# Mutating a minibinder against a Gp15 family bacteriophage protein

The starting design is a helical minibinder of 69 residues that rests mainly through its third and fourth helices on its target, a Gp15 family bacteriophage protein from Collinsella bouchesdurhonensis.

Starting design: SLKEKFKRIIEAAKKGKGIALLEKLTEKELFSFAVFAYLYLTAKGEEHYLPKVFAQVEEVMRSKKRRRQ

Target: MIDLRRKNLPCELWCGEREGWLAIQTDYRVWLEFDRSLREDHMASYCVFADAVPAGTDWIPSALEFLQAKNATPHMEEATDDGLQTPTLDPILDGSYIYASFLQAYGIDLLQTDMHWHVFCALLVSLPQETMISRIRSYRSWQKSNRKHEDAMLELRRIWALPAPEDSETLAWQQAAFGAL

This is the structural model for those sequences.
């Protein structure tokens, strides 16, 4: 979560008492790749550290916390009452629409811009409804509650559906990283 | 699959029998294992095993570093 009381965004992870704070790469591409490597069956490790690499494992909770970006809503606890929520956004599969939406909404060319992971996440969730990615998210999250648009919305939801999670661990990871977005 | 292999190693490590299996992993695979073990045990509500599992991972990491020198 971005803390407006602080001038600087997090650029280090707590790696335990022996190693202390270690500098990380903060660019959003690094953290997209880290997230992707956690989800894929080959489980290739991707290094998020800028210089020294930790020898132990105490960095892991800190890294996962940083990945989450903590984009909390005011009533996040209430939103989980009905069970696990599926993400409406996949930053890898939706890459073209996210790229175009940042250009449209902010004038930012993501391929020419270095951007802190938390800034990227905050801008991504704040994209206006007029952008194509926001429309796609609304199609994916549509719930049957109004017969007037049912057939059209069911088809749009089907067309734009993300792949189902393979197991409960994968769903937990997706909700940890992007479920609040 | 690699995920199923890691799950088996995690279950052995919970019983203190992970060292021999972890020695067979490369250093790169050990980093991936550690992150997977954290997520797997957390999702199962078994976080109390993490100190024991991670102690075994760190022992293997230290052993591999000494052999490279």
């Amino acid at each position: 979560m971005i803390d407006l009381r602080r001038k600087n965004l997090p650029c280090e992870l707590w790696c335990g008492e022996r190693e202390g704070w270690l500098a990380i790469q903060t660019d959003y591409r690094v953290w997209l790749e880290f997230d992707r490597s956690l989800r894929e069956d080959h489980m290739a490790s991707y290094c998020v550290f800028a210089d020294a690499v930790p020898a132990g494992t105490d960095w892991i909770p800190s890294a996962l916390e940083f990945l989450q970006a903590k984009n909390a809503t005011p009533h996040m606890e209430e939103a989980t009452d009905d069970g696990l929520q599926t993400p409406t956004l996949d930053p890898i599969l939706d890459g073209s629409y996210i790229y175009a939406s940042f250009l449209q909404a902010y004038g930012i060319d993501l391929l020419q811009t270095d951007m802190h992971w938390h800034v990227f996440c905050a801008l991504l969730v704040s994209l206006p409804q007029e952008t194509m990615i926001s429309r796609i998210r609304s199609y994916r999250s549509w719930q049957k509650s109004n017969r007037k648009h049912e057939d059209a919305m069911l088809e749009l939801r089907r067309i734009w559906a993300l792949p189902a999670p393979e197991d409960s661990e994968t769903l937990a990871w997706q909700q940890a990283a992007f479920g609040a977005l | 699959s690699l995920k199923e292999k890691f799950k088996r190693i995690i279950e052995a490590a919970k019983k203190g029998k992970g060292i021999a299996l972890l020695e067979k992993l490369t250093e790169k695979e050990l980093f991936s294992f550690a992150v997977f073990a954290y997520l797997y045990l957390t999702a199962k509500g078994e976080e109390h095993y993490l100190p024991k599992v991670f102690a075994q991972v760190e022992e293997v990491m230290r052993s591999k570093k000494r052999r490279r020198q």

On the binder's third helix, F31, V35, Y38 and L39 cover a hydrophobic patch formed by target L38, W59, I60, P61 and L64. On the fourth, F54 and E58 meet the loop around target T57, while L2 and K3 of the first helix reach target M43 and R39. Mutations are always in the binder, and target residues are marked as such. All structures and outcomes here are computed, not measured in an experiment.

1. What does E58W do to the starting design? It brings a large predicted loss. E58 lies against target G56 and T57 and hydrogen-bonds to the backbone and side chain of that threonine. Tryptophan cannot accept hydrogen bonds as a carboxylate does, which may be the cause, but the mutant has no reliable modelled placement to inspect.

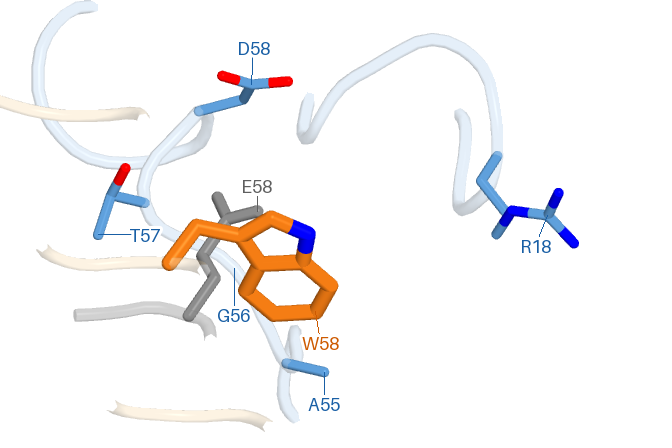
E58W, with the old side chain in gray, the new one in orange, and target R18, A55, G56, T57 and D58 in blue. These views use one predicted model apiece and draw its polar contacts as dashes; some don't hold up in repeat predictions, and the text doesn't count them.

2. How does E58Y compare with the starting design? It too is predicted to bind far more weakly, and its placement is uncertain. Tyrosine can hydrogen-bond, but its hydroxyl sits at the end of a rigid ring and probably cannot meet target T57 as glutamate does.

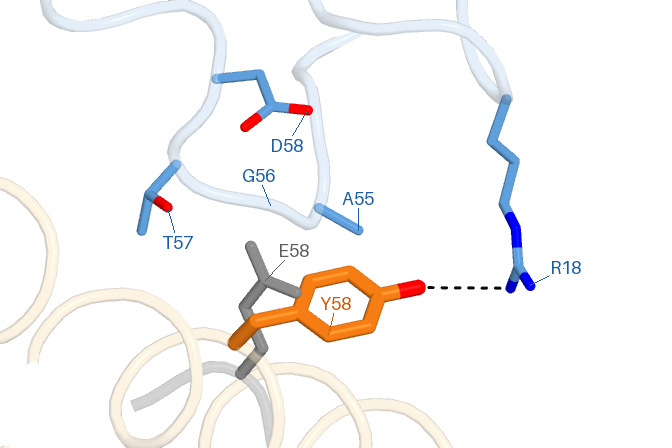
E58Y beside target R18 and the stretch from A55 to D58.

3. What happens with K3R+E58D, which preserves both charges? Predicted binding is much weaker. K3 had hydrogen-bonded to the backbone of target R39, and E58 to target T57, but the new contacts cannot be modelled with confidence. Aspartate may be too short to reach the loop, although either mutation could be responsible.

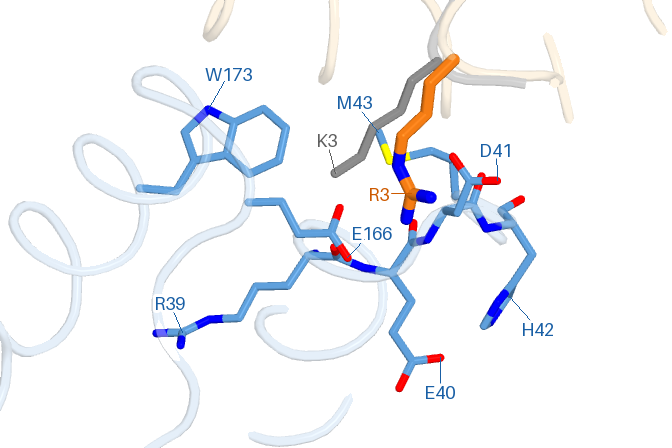
K3R, with the mutant laid onto the earlier design's pose, near target R39 to M43, E166 and W173.

4. What about L2V+K3R? Predicted affinity is about unchanged, so the starting design stays. V2 touches target D41 and H42, where L2 touched target M43. R3 keeps the backbone bond to target R39 and adds a salt bridge to target E166, and the K28 backbone bonds to target S45, all without net benefit. Since K3R is tolerated here, E58D is the likelier cause of the previous loss.

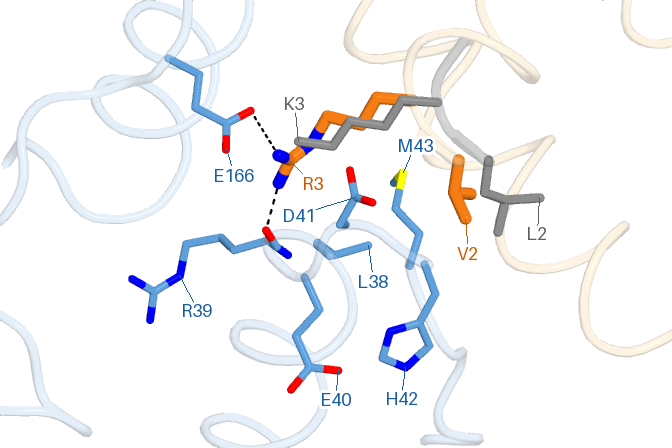
L2V+K3R beside target L38 to M43 and E166.

5. Does V35L change the predicted affinity? Yes, it is a predicted gain, and this mutant becomes the best design so far. V35 touched target L38, W59 and I60, whereas L35 reaches target F34, L38, L64 and W173. Leucine is longer by a carbon and generally suits a helix better, so it plausibly fills this hydrophobic patch more fully. Elsewhere, K65 now hydrogen-bonds to the backbone of target V53 and rests on target A55.

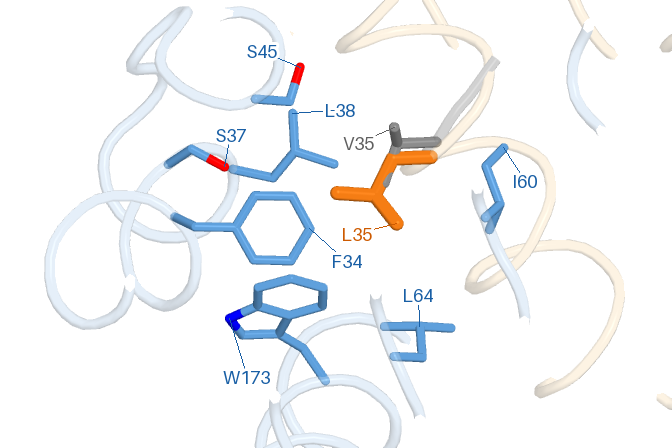
V35L among target F34, L38, I60, L64 and W173.

6. With L35 in place, what follows from F54L+S63A? The mutant is predicted to bind more tightly, and both mutations are carried forward. L54 keeps the contact with target T57 but gives up target I60, while position 63 has no lasting contact before or after. The K28 backbone gains a bond to target S45, and R62 settles against target R18. A smaller residue at 54 may let the binder seat better, or alanine may steady the helix, but their effects cannot be separated.

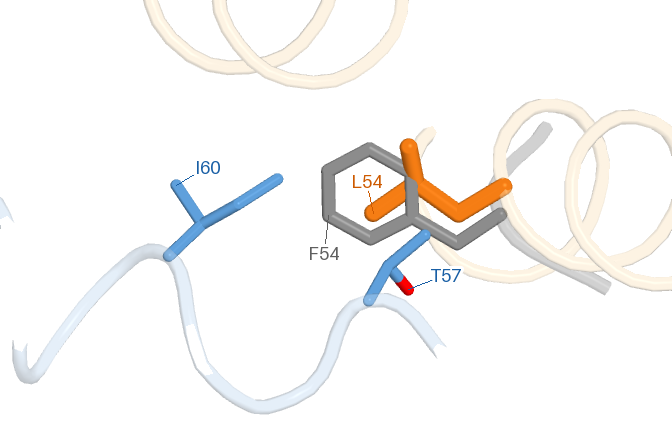
F54L beside target T57 and I60.

7. How does this new design respond to E29S+L35M+A43K? The combination is expected to reduce affinity sharply and is dropped. Position 29 only grazes target S45 either way, and M35 keeps leucine's partners while adding target W59 and I60. K43 loses alanine's contact with target E169, and the K28 bond to target S45 disappears. These losses, or methionine's flexibility, may contribute, but the contacts do not clearly explain so large a fall.

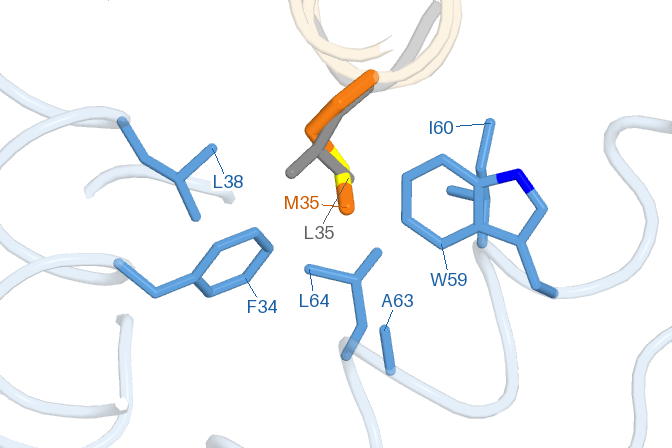
L35M among target F34, L38, W59, I60, A63 and L64.

8. What is the effect of E58Y+K65M? Predicted binding is far weaker than for the best design so far, and no dependable arrangement of the complex emerges. The pair removes both the glutamate that bonded to target T57 and the lysine that bonded to the backbone of target V53. E58Y was damaging alone and may suffice here, so little can be concluded about methionine.

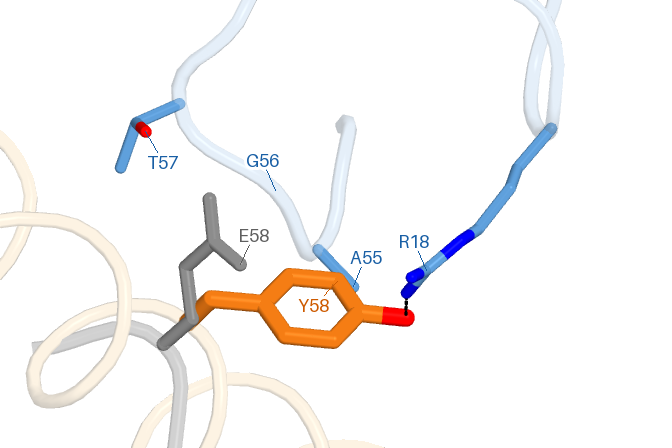
E58Y near target R18, A55, G56 and T57.

9. Where does F6Q+K28I+L54F lead? It leads to a predicted loss and is not kept. F6 lay against target M43, whereas the polar Q6 only brushes target H42 and M43. I28 still touches target S45 but lacks the backbone hydrogen bond, and F54 regains target I60. The result fits a preference for leucine at 54, though the poorer contacts at 6 and 28 could equally explain it.

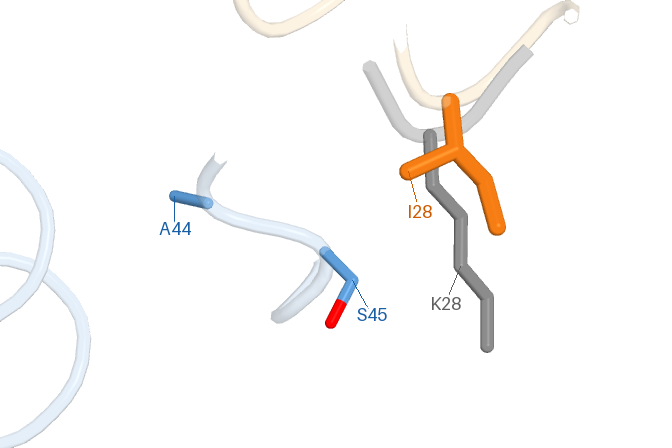
K28I beside target A44 and S45.

10. How does Y38L+K65E fare? It is predicted to bind much more weakly, with too uncertain a placement to show new contacts. The Y38 ring had spanned target I60, P61 and L64, a surface leucine may cover less well. K65 had donated a hydrogen bond to the backbone of target V53, which a carboxylate cannot do. Either mutation could account for the loss.

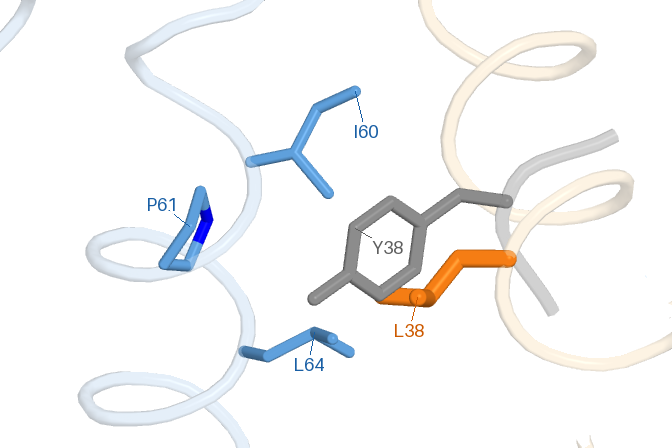
Y38L beside target I60, P61 and L64.

11. What comes of F31T+L35Y, which removes one ring and adds another? Predicted binding is about level, and the best design so far stands. F31 touched target F49, V53 and W59, of which T31 keeps only the last. Y35 meets target F34, L38 and L64, just as leucine did. R62 gains a salt bridge to target E19, while K3 and K28 lose their hydrogen bonds. The changes may offset each other, or the ring at 31 may contribute little.

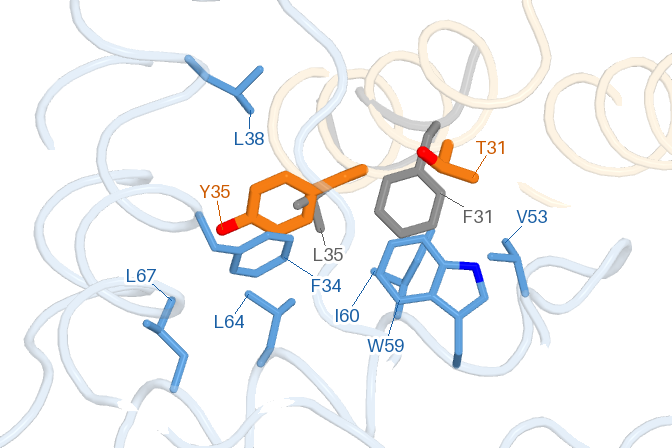
F31T+L35Y among target F34, L38, V53, W59, I60, L64 and L67.

12. Does T42K make a difference? It leaves predicted affinity essentially where it was and is not adopted. Neither threonine nor lysine makes a lasting contact here, which probably explains the indifference. Elsewhere, E29 comes to touch target M43 and K28 lets go of target S45.

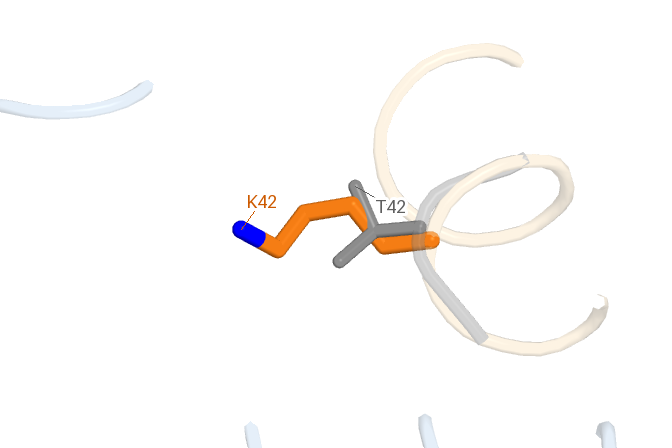
T42K, with no target residue near enough to be drawn.

13. What does Y40Q+K65R bring? It is expected to enhance affinity, and the mutant becomes the best design so far. Y40 leaned on target E169, whereas Q40 hydrogen-bonds to it. R65 keeps lysine's contacts with target V53 and A55 and adds a bond to the backbone of target P54, as suits a guanidinium group able to donate to neighboring carbonyls. L35 also gains target W59 and R62 forms a salt bridge with target E19, although K3 and K28 lose their hydrogen bonds. Better polar pairing is a plausible reason, with the credit undivided between the mutations.

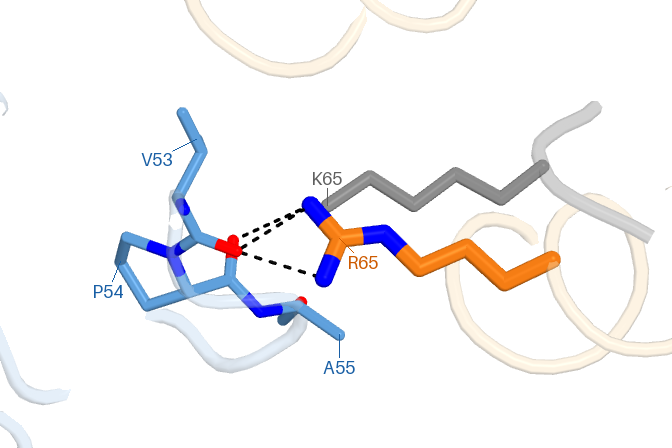
K65R beside target V53, P54 and A55.

14. What happens when F31A+V57A trims two side chains? Predicted binding is weaker, so the pair is set aside. A31 touches target Y46 in place of target F49, V53 and W59. A57 loses valine's contact with target T57, and R65 loses its bond to target P54. A looser hold of the fourth helix on this loop may be the cause, though this mutant alone cannot distinguish the two positions.

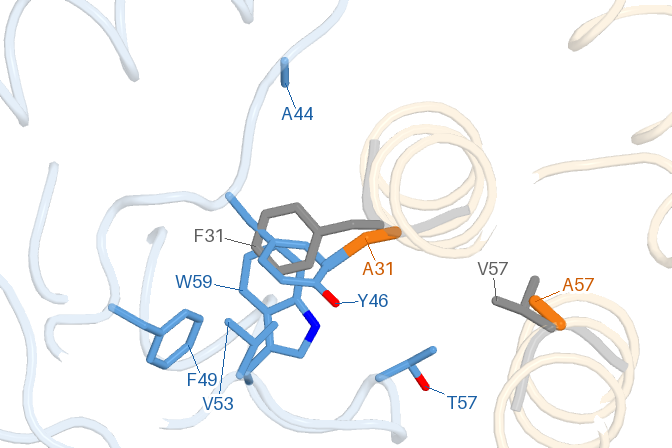
F31A+V57A with target A44, Y46, F49, V53, T57 and W59.

15. And what of R8E+K24E+F31A? This is a predicted gain, and all three mutations enter the best design so far. A31 rests on target S45 and Y46 instead of the ring's hydrophobic partners. Positions 8 and 24 have no lasting target contact before or after, so any effect there is presumably indirect, perhaps through overall charge. The contacts do not explain the gain, but they suggest that the ring at 31 is dispensable, leaving V57A the likelier cause of the previous loss.

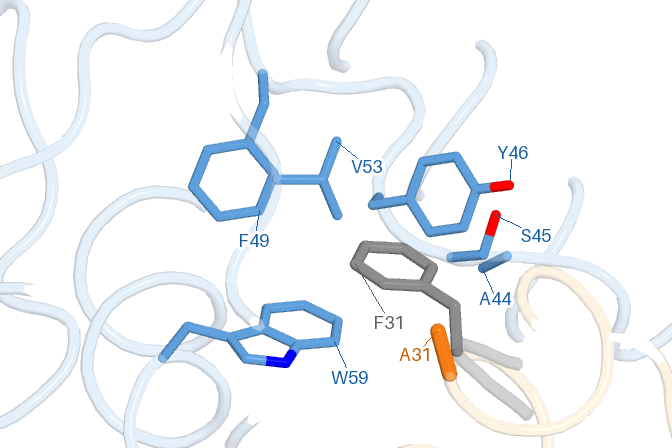
F31A among target A44, S45, Y46, F49, V53 and W59.

16. How does E27Y+F36W affect that design? It gives a large predicted loss and is discarded. E27 skimmed target Y46, whereas Y27 hydrogen-bonds to the backbone of target A55. W36 makes only glancing contact with target H42, on which F36 had rested. K3 and K7 gain salt bridges to target E166 and D167, and R65 bonds to the backbone of target A55. However, L54 and V57 leave target T57, and M61 leaves target A55. The binder appears to shift, and the new polar contacts seem not to repay the lost packing.

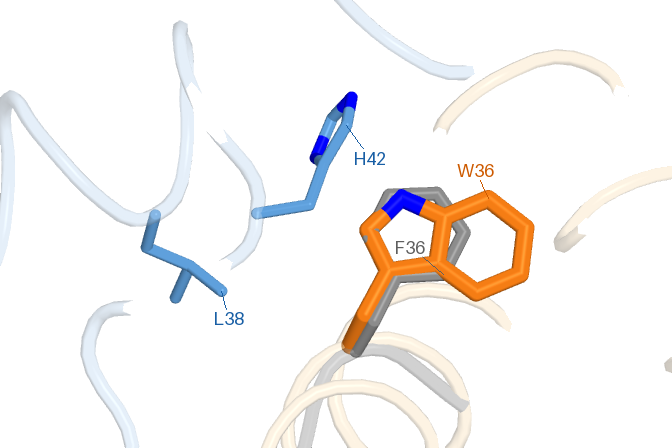
F36W near target L38 and H42, with the old binder laid onto the new pose.

The best design overall is mutant 15, which carries R8E+K24E+F31A+V35L+Y40Q+F54L+S63A+K65R. Its interface is modelled with confidence, and it is predicted to bind far more tightly than the starting design.

Final design: SLKEKFKEIIEAAKKGKGIALLEELTEKELASFALFAYLQLTAKGEEHYLPKVLAQVEEVMRAKRRRRQ

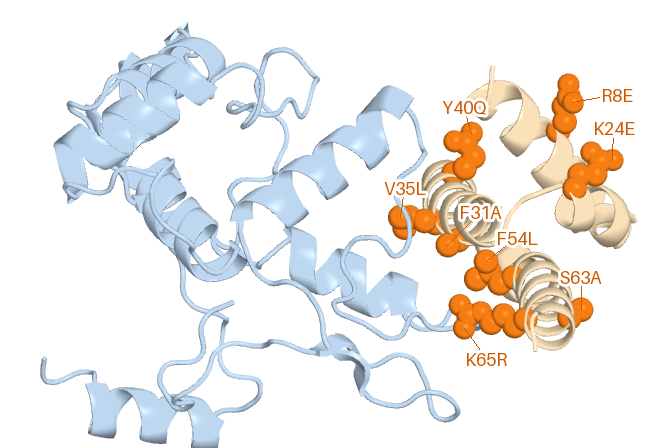
The whole final complex, with the target in pale blue, the binder in pale orange, and side chains that differ from the start as orange spheres.

The predictions favor a binder that covers the target's hydrophobic patch and holds the loop from target V53 to T57. On the patch, they prefer leucine to valine at 35, the only gain traced to a single mutation, with the Y38 ring and L39 alongside. Position 31 can be small. At the edge, S32 bonds to the backbone of target M43 and A44, and F36 rests on target H42.

Along the loop, the favored design has hydrophobic L54, V57 and M61, an arginine at 62 paired with target E19, and a hydrogen-bond donor such as arginine at 65. Glutamate is favored at 58, since every mutant replacing it shows a large predicted loss, even though in the final model it only lies against target G56. The predictions argue most directly against tryptophan or tyrosine there. More tentatively, because the mutations come in combination, they disfavor aspartate at 58, an acid at 65, smaller side chains at 38 or 57, and bulky additions that draw the fourth helix off its packing on the loop.